User: Here is the target, an exodeoxyribonuclease from an unclassified Caudoviricetes virus, or possibly one domain of it: MNHIMLDFETLDTKPSAVVMSVGIVAFDPLANDTIETLRNDPHRKLYLNLQFDDQIKNGRTISEDTIRWWFEDKLAESRSKLKSTDLVSTPLALTLIDNFILKHDIRYSWGNGSDFDNAIYDDLHRTFNRLNRIKYKNKRCARTIFGMTKKKYNPKDYNILEHDAIEDCYFQILRLQDMFRNHLTGIDFS

And here is the starting minibinder, 64 residues long: MRRRYFLKLLVDLAPVIGWDLAKEVDDLWEAGREEEAKAIFRKYGAVERFAEEAEDRDAPDDRR

This is the structural model for those sequences.
Amino acid sequence: MNHIMLDFETLDTKPSAVVMSVGIVAFDPLANDTIETLRNDPHRKLYLNLQFDDQIKNGRTISEDTIRWWFEDKLAESRSKLKSTDLVSTPLALTLIDNFILKHDIRYSWGNGSDFDNAIYDDLHRTFNRLNRIKYKNKRCARTIFGMTKKKYNPKDYNILEHDAIEDCYFQILRLQDMFRNHLTGIDFS
Amino acid sequence: MRRRYFLKLLVDLAPVIGWDLAKEVDDLWEAGREEEAKAIFRKYGAVERFAEEAEDRDAPDDRR
């Protein structure tokens, strides 16, 4: 289990975005997880809510369009789950993520979009003068895999709360595992 | 107060006041009800933060 799924909830869409929360889940792309096996295993995941002040002071960005999107009525449930307490500093968050990567011997990181989650993760390290432990050649894009067939997935069929960092990780993992088991077979990750 | 400074202040205070109240404050500001928006922030103890941040961010070169 040396793959992670990354998901960031943010206040901008650029790599420089202020990050509100980080979801990280260790997984095997060829396993057959369920929403319950993912939700009920605290050892495979890290879910962090970040302070904004240290990011803003270091030049990370917010956009009005993104903020107003969070304020739309359709986001009310997701917005109500945003943490107001127990926020970690960004340097501490990066240290906790590094420890998770080492603990699980992580080699590969996935995000849903080649220029979003992995790009934000790189730029967050740059901002705080830290080195990203995931080698650039080991960064993966789940959206690329999903685009290889016409198979469609509905988050409601999996009881996913959309726009929640850890819940979005579960959905990406479940989709990837189904894709590799049933639609893009014979893939060897060795 | 310029919109970009308001947004930075709103985002910075949202964890303190809660995101639903932050939305209410933004709704008031967009409706042109700036003093009512500021009154909500003052209710939650944000008065000194308002003054300090507005002065620092809006300090023009003419204060040389």

What is the site like?

Expert: It is mostly helical. The target offers hydrophobic side chains, including F52, I56, I62, I67 and F71, among the charged D53, K57, E64, R68 and R79. Every structure and every effect on binding here is a prediction model's judgment, with nothing measured. Each design is compared with the incumbent, the best so far, which is initially the starting sequence.

User: What do G18Q, in a binder loop, and D20Q, in helix 2, do together?

Expert: They come out behind in the prediction. Binder G18 only grazes target S84, while D20 forms a salt bridge with target R79. The model cannot place the mutant reliably, so its contacts are unknown. Losing either the charge pair or glycine's flexibility could be responsible.

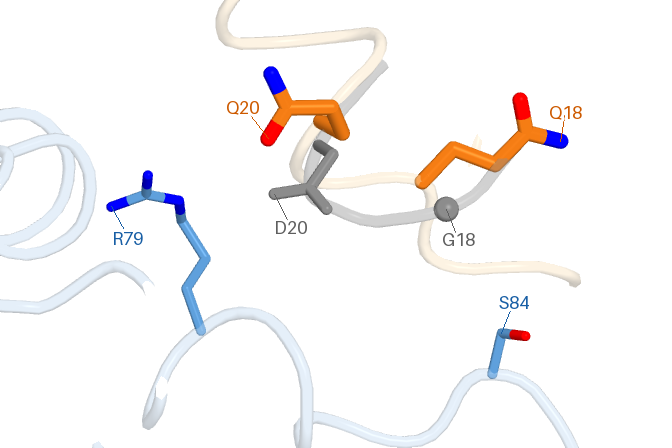
G18Q and D20Q are shown near target R79 and S84, with old side chains gray, new ones orange and target residues blue. Here and below, any dashes link polar atoms that lie close in one sampled model; the text follows the consensus of the predictions, so the two can differ.

User: What about D12F in helix 1?

Expert: It is predicted to be tolerated, with no real gain, so the start remains the incumbent. Binder D12 sits near another negative charge, target D53, and phenylalanine rests against that residue instead. Trading the likely repulsion for an aromatic ring apparently isn't enough.

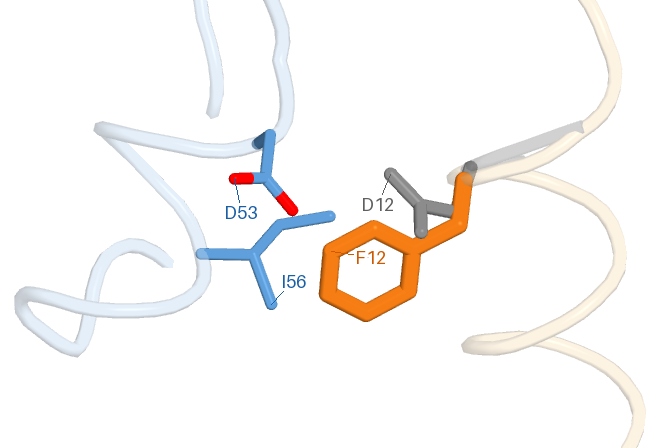
D12F is shown beside target D53 and I56.

User: And K8G in helix 1 with D26L in helix 2?

Expert: That design is less likely to bind, by the model. Binder K8 just brushes target I62, whereas D26 pairs with target R68 and lies against F71. No dependable arrangement emerges for the mutant. Leucine cannot keep the salt bridge and glycine may loosen the helix, but their effects aren't separated.

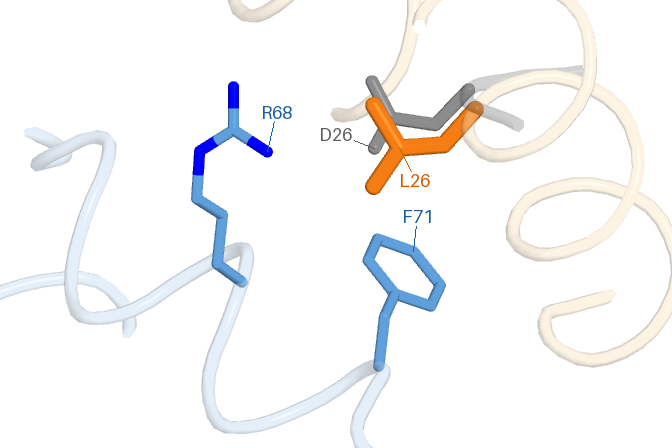
D26L appears with target R68 and F71.

User: How does P15Q in helix 1 fare?

Expert: It comes out far ahead in the prediction and becomes the incumbent. Proline contacts target F52, S84 and L87, with a backbone hydrogen bond to S84. Glutamine keeps the F52 and L87 packing and hydrogen-bonds to the target backbone at L50 and F52, so its amide plausibly anchors the helix. Elsewhere, binder R49 and F50 settle against target D53, and F50 against I56 too, while binder A22 loses target F71.

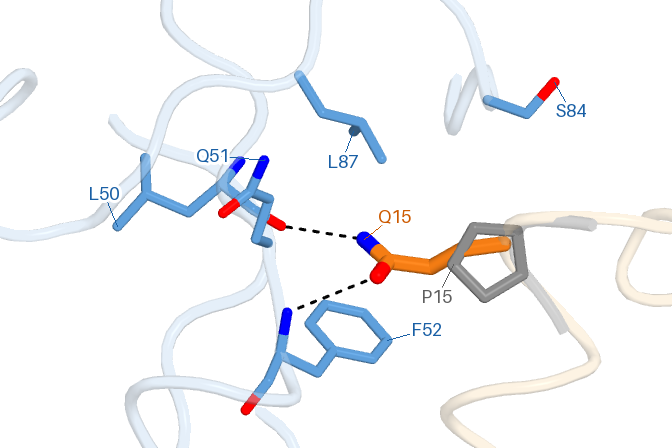
P15Q is drawn among target L50, Q51, F52, S84 and L87.

User: With Q15 carried forward, what does L7M in helix 1 do?

Expert: It is predicted to be severely damaging. Both side chains lie against target E64 and I67, so their own contacts don't explain it. Binder K8 loses target I56 and I62, and binder L10 loses target F71, suggesting that methionine disturbs how the helix sits.

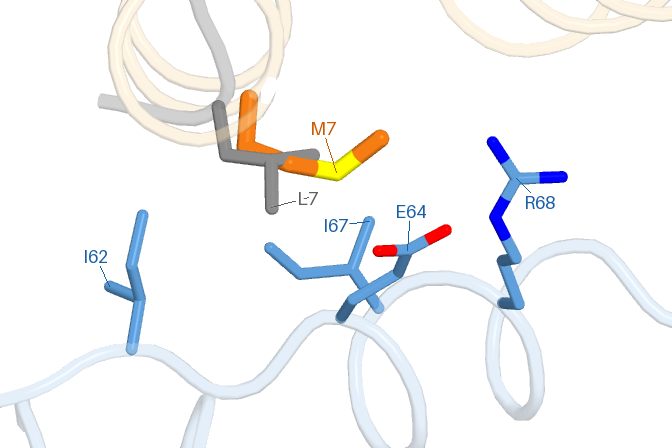
L7M is shown with target I62, E64, I67 and R68.

User: What happens with W19Y in helix 2?

Expert: Binding becomes far less likely, by the model. Binder W19 nestles among target L11, M20, F52, F71, R79 and L82, and the tyrosine design has no trustworthy placement. A smaller ring with a polar hydroxyl probably fills this largely hydrophobic pocket poorly.

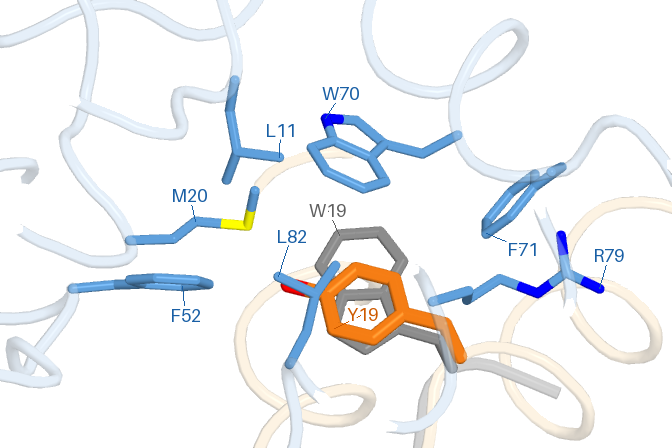
W19Y is drawn among target L11, M20, F52, W70, F71, R79 and L82.

User: How about V11A in helix 1 with R49S in helix 4?

Expert: The pair falls far behind in the prediction. Binder V11 touches target L11, F52 and I67, and alanine keeps only F52. Binder R49 packs and forms a salt bridge with target D53, while serine makes no lasting contact. Neighboring F50 also loses target D53 and K57. Either shortened side chain could contribute.

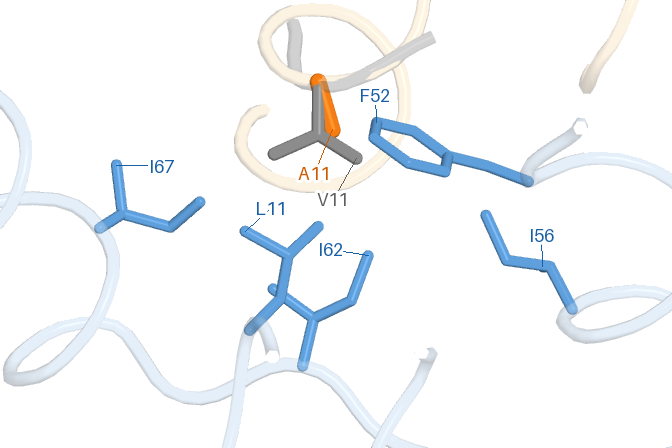
V11A appears with target L11, F52, I56, I62 and I67.

User: And V11A with D12H, both in helix 1?

Expert: This combination is predicted to be advantageous, and both mutations join Q15 in the incumbent. Alanine only skims the hydrophobic patch that valine occupies, but histidine replaces the like-charge encounter with target D53 by packing and a hydrogen bond. Binder Q15 gains target Q51, while binder D20 loses its bridge to target R79. The new hydrogen bond is a plausible benefit, though neither mutation is tested alone. A11 evidently can be accommodated, which casts some suspicion on R49S in the previous design.

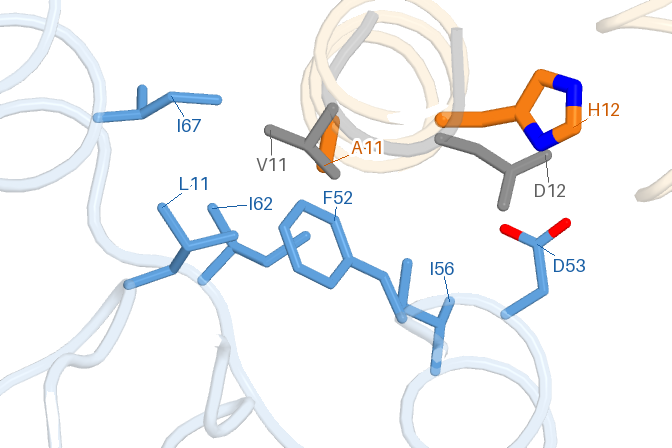
V11A and D12H are shown with target L11, F52, D53, I56, I62 and I67.

User: What follows from H12R together with E55D in helix 5?

Expert: The prediction puts it far behind the incumbent. Arginine exchanges histidine's hydrogen bond for a salt bridge to target D53 and also reaches I56. Binder position 55 has no stable target contact either way. Binder L7, L10 and W19 shift their packing, so the longer arginine may unsettle the fit, though aspartate could also weaken helix 5.

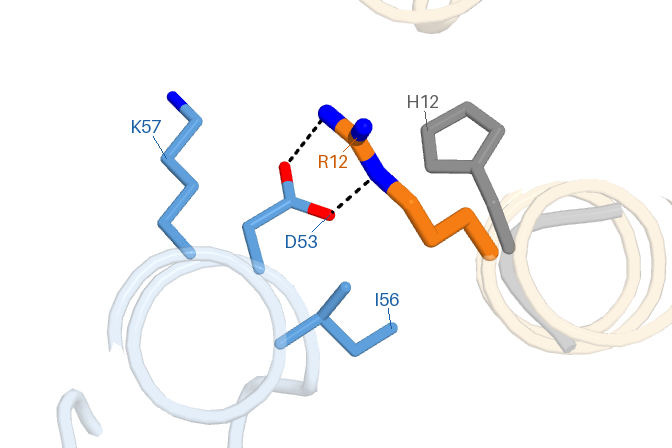
H12R is drawn beside target D53, I56 and K57.

User: What does A22V in helix 2 do?

Expert: It is predicted to be very damaging. Alanine and valine both meet target F71, but with valine, binder L10 loses target I67 and F71. The branched side chain may crowd a spot that suits a single methyl group, and valine is also less comfortable in helices.

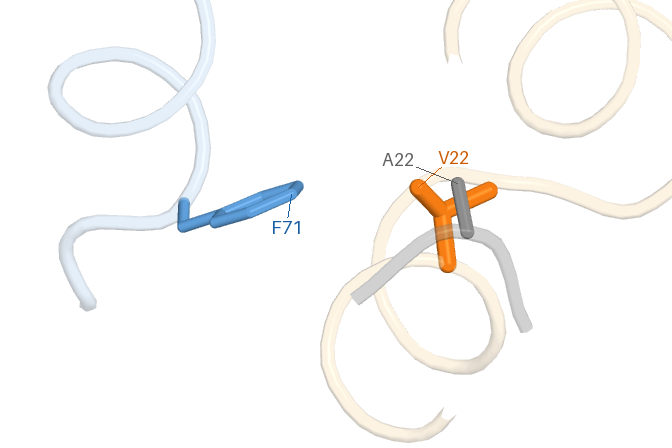
A22V is shown against target F71.

User: How do H12Y in helix 1 and K23M in helix 2 fare?

Expert: They make binding less likely, by the model. Tyrosine hardly reaches target D53, giving up histidine's hydrogen bond, while methionine rests on target F71 as lysine does. The lost bond is the more visible explanation, but removing lysine's charge may matter too.

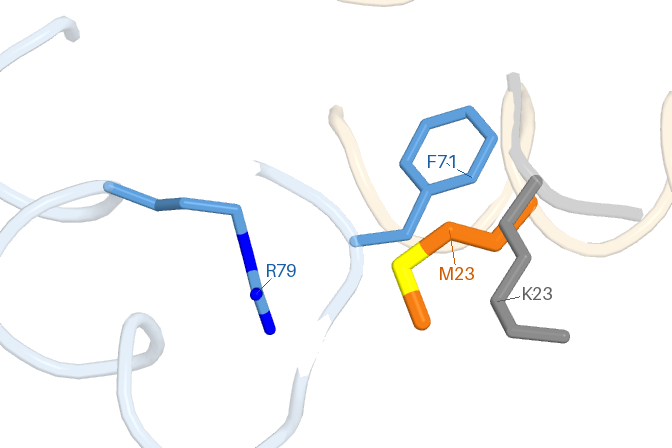
K23M appears with target F71 and R79.

User: What about K8L in helix 1?

Expert: It lands far behind in the prediction. Lysine lies against target I56, and leucine adds I62. However, binder L7 loses target I62, binder L10 loses target I67, and binder H12 no longer hydrogen-bonds to target D53. Leucine seems to gain its contact at its neighbors' expense.

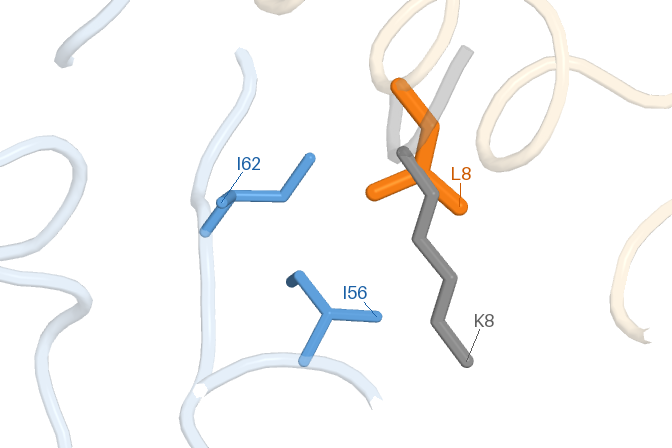
K8L is drawn with target I56 and I62.

User: And F50M in helix 4?

Expert: That mutation is predicted to be damaging. Phenylalanine leans on target I56 and K57, whereas methionine finds no consistent partner. Binder R49 also loses its backbone hydrogen bond with target K57, and binder R63 its salt bridge with target E64. The rigid ring probably helps hold this region against the target.

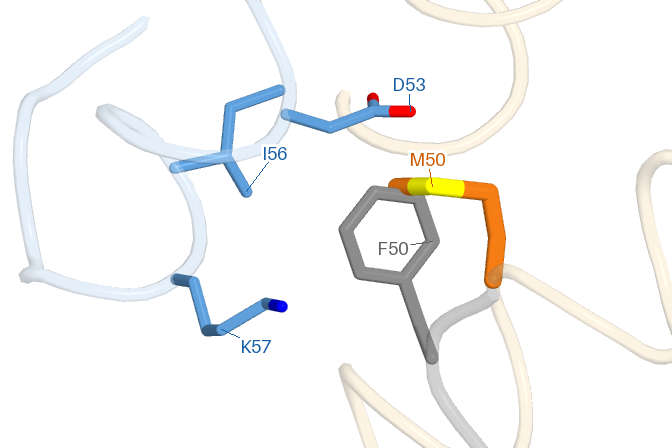
F50M is shown near target D53, I56 and K57.

User: What is the effect of E30D in helix 2 with R49Q in helix 4?

Expert: The design comes out about level in the prediction, so the incumbent stays. Aspartate keeps the salt bridge to target R68, shedding both the packing there and the closeness to negative E64. Glutamine gives up the bridge to target D53, but rests against D53 and K57 and preserves the backbone hydrogen bond with K57. In this pairing, a positive charge at binder position 49 looks dispensable.

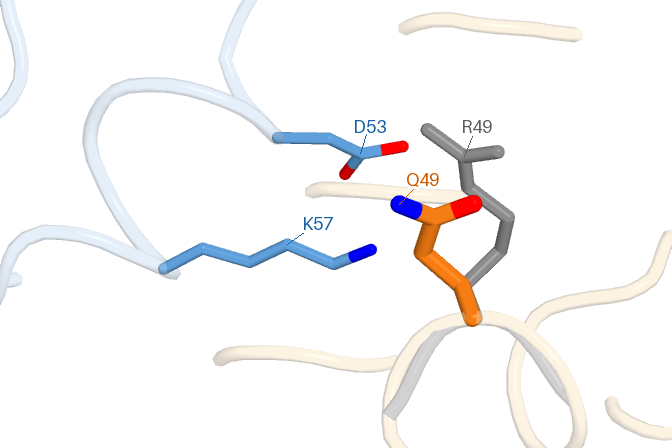
R49Q appears beside target D53 and K57.

User: What does R49E do alone?

Expert: It leaves the design less likely to bind, by the model. Glutamate forms a salt bridge with target K57, but loses the backbone hydrogen bond and puts a negative charge near target D53, arginine's former partner. Those costs may outweigh the new pair. Binder R63 also loses target E64, though the tolerated E30D and R49Q design shares that loss.

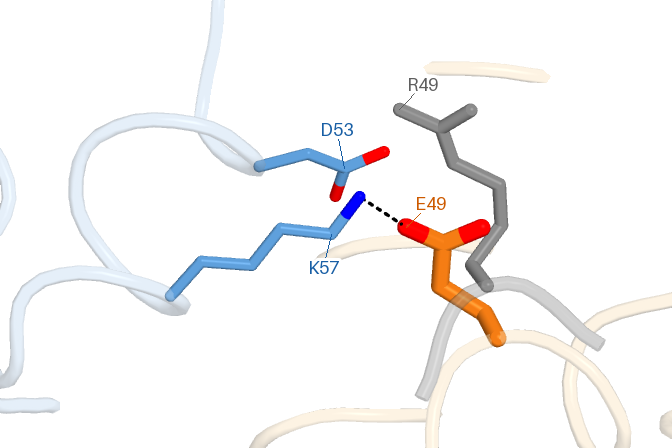
R49E is drawn with target D53 and K57.

User: How does R3H in helix 1 compare?

Expert: It comes out behind in the prediction. Arginine forms a salt bridge with target E64, despite lying near positive R68. Histidine offers E64 a hydrogen bond and packing, and binder R63 loses its own bridge to that residue. A mostly neutral ring is probably a poorer partner for this glutamate.

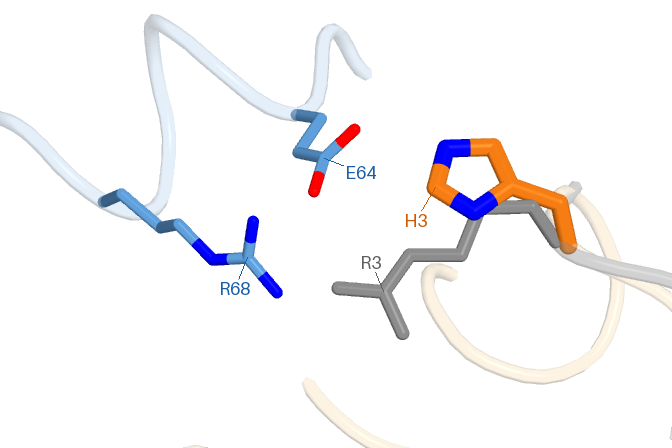
R3H is shown beside target E64 and R68.

User: Which design is best overall?

Expert: The incumbent carrying V11A, D12H and P15Q, which is far ahead of the start in the prediction and has a confidently modelled interface. Its sequence is: MRRRYFLKLLAHLAQVIGWDLAKEVDDLWEAGREEEAKAIFRKYGAVERFAEEAEDRDAPDDRR

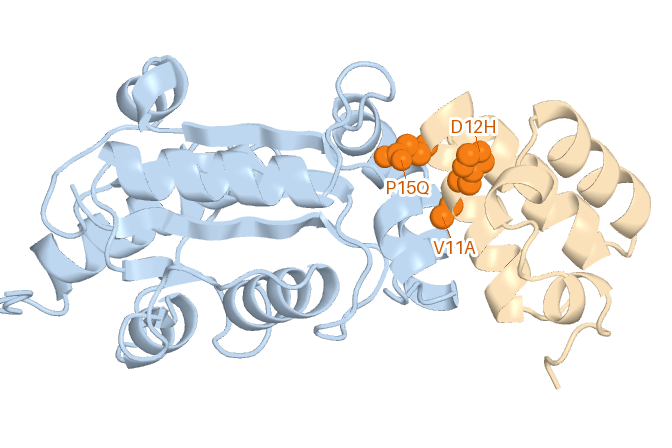
The whole final complex is shown with the target pale blue, the binder pale orange and the V11A, D12H and P15Q side chains as orange spheres.

User: What does this target want from a binder?

Expert: The predictions favor glutamine at binder position 15, bonding to the target backbone at L50 and F52, and tryptophan at 19, among target M20, W70, F71, R79 and L82. They also favor histidine at 12 facing target D53, at least alongside alanine at 11.

Around these, the preferred binder has leucine at 7 against target I62 and E64, lysine at 8 against target I56, a small alanine at 22 beside target F71, and phenylalanine at 50 on target I56 and K57. Binder L10 and K23 also cover F71. Binder R3 pairs with target E64, and binder D26 and E30 with target R68, though neither acid is tested alone. Position 49 accepts arginine, or glutamine when accompanied by E30D.

The predictions argue against a smaller ring at 19, an acid at 49, histidine at 3, and seemingly mild swaps such as methionine at 7 or 50 and valine at 22. They also disfavor adding a hydrophobic contact, as leucine does at 8, when neighboring residues lose theirs.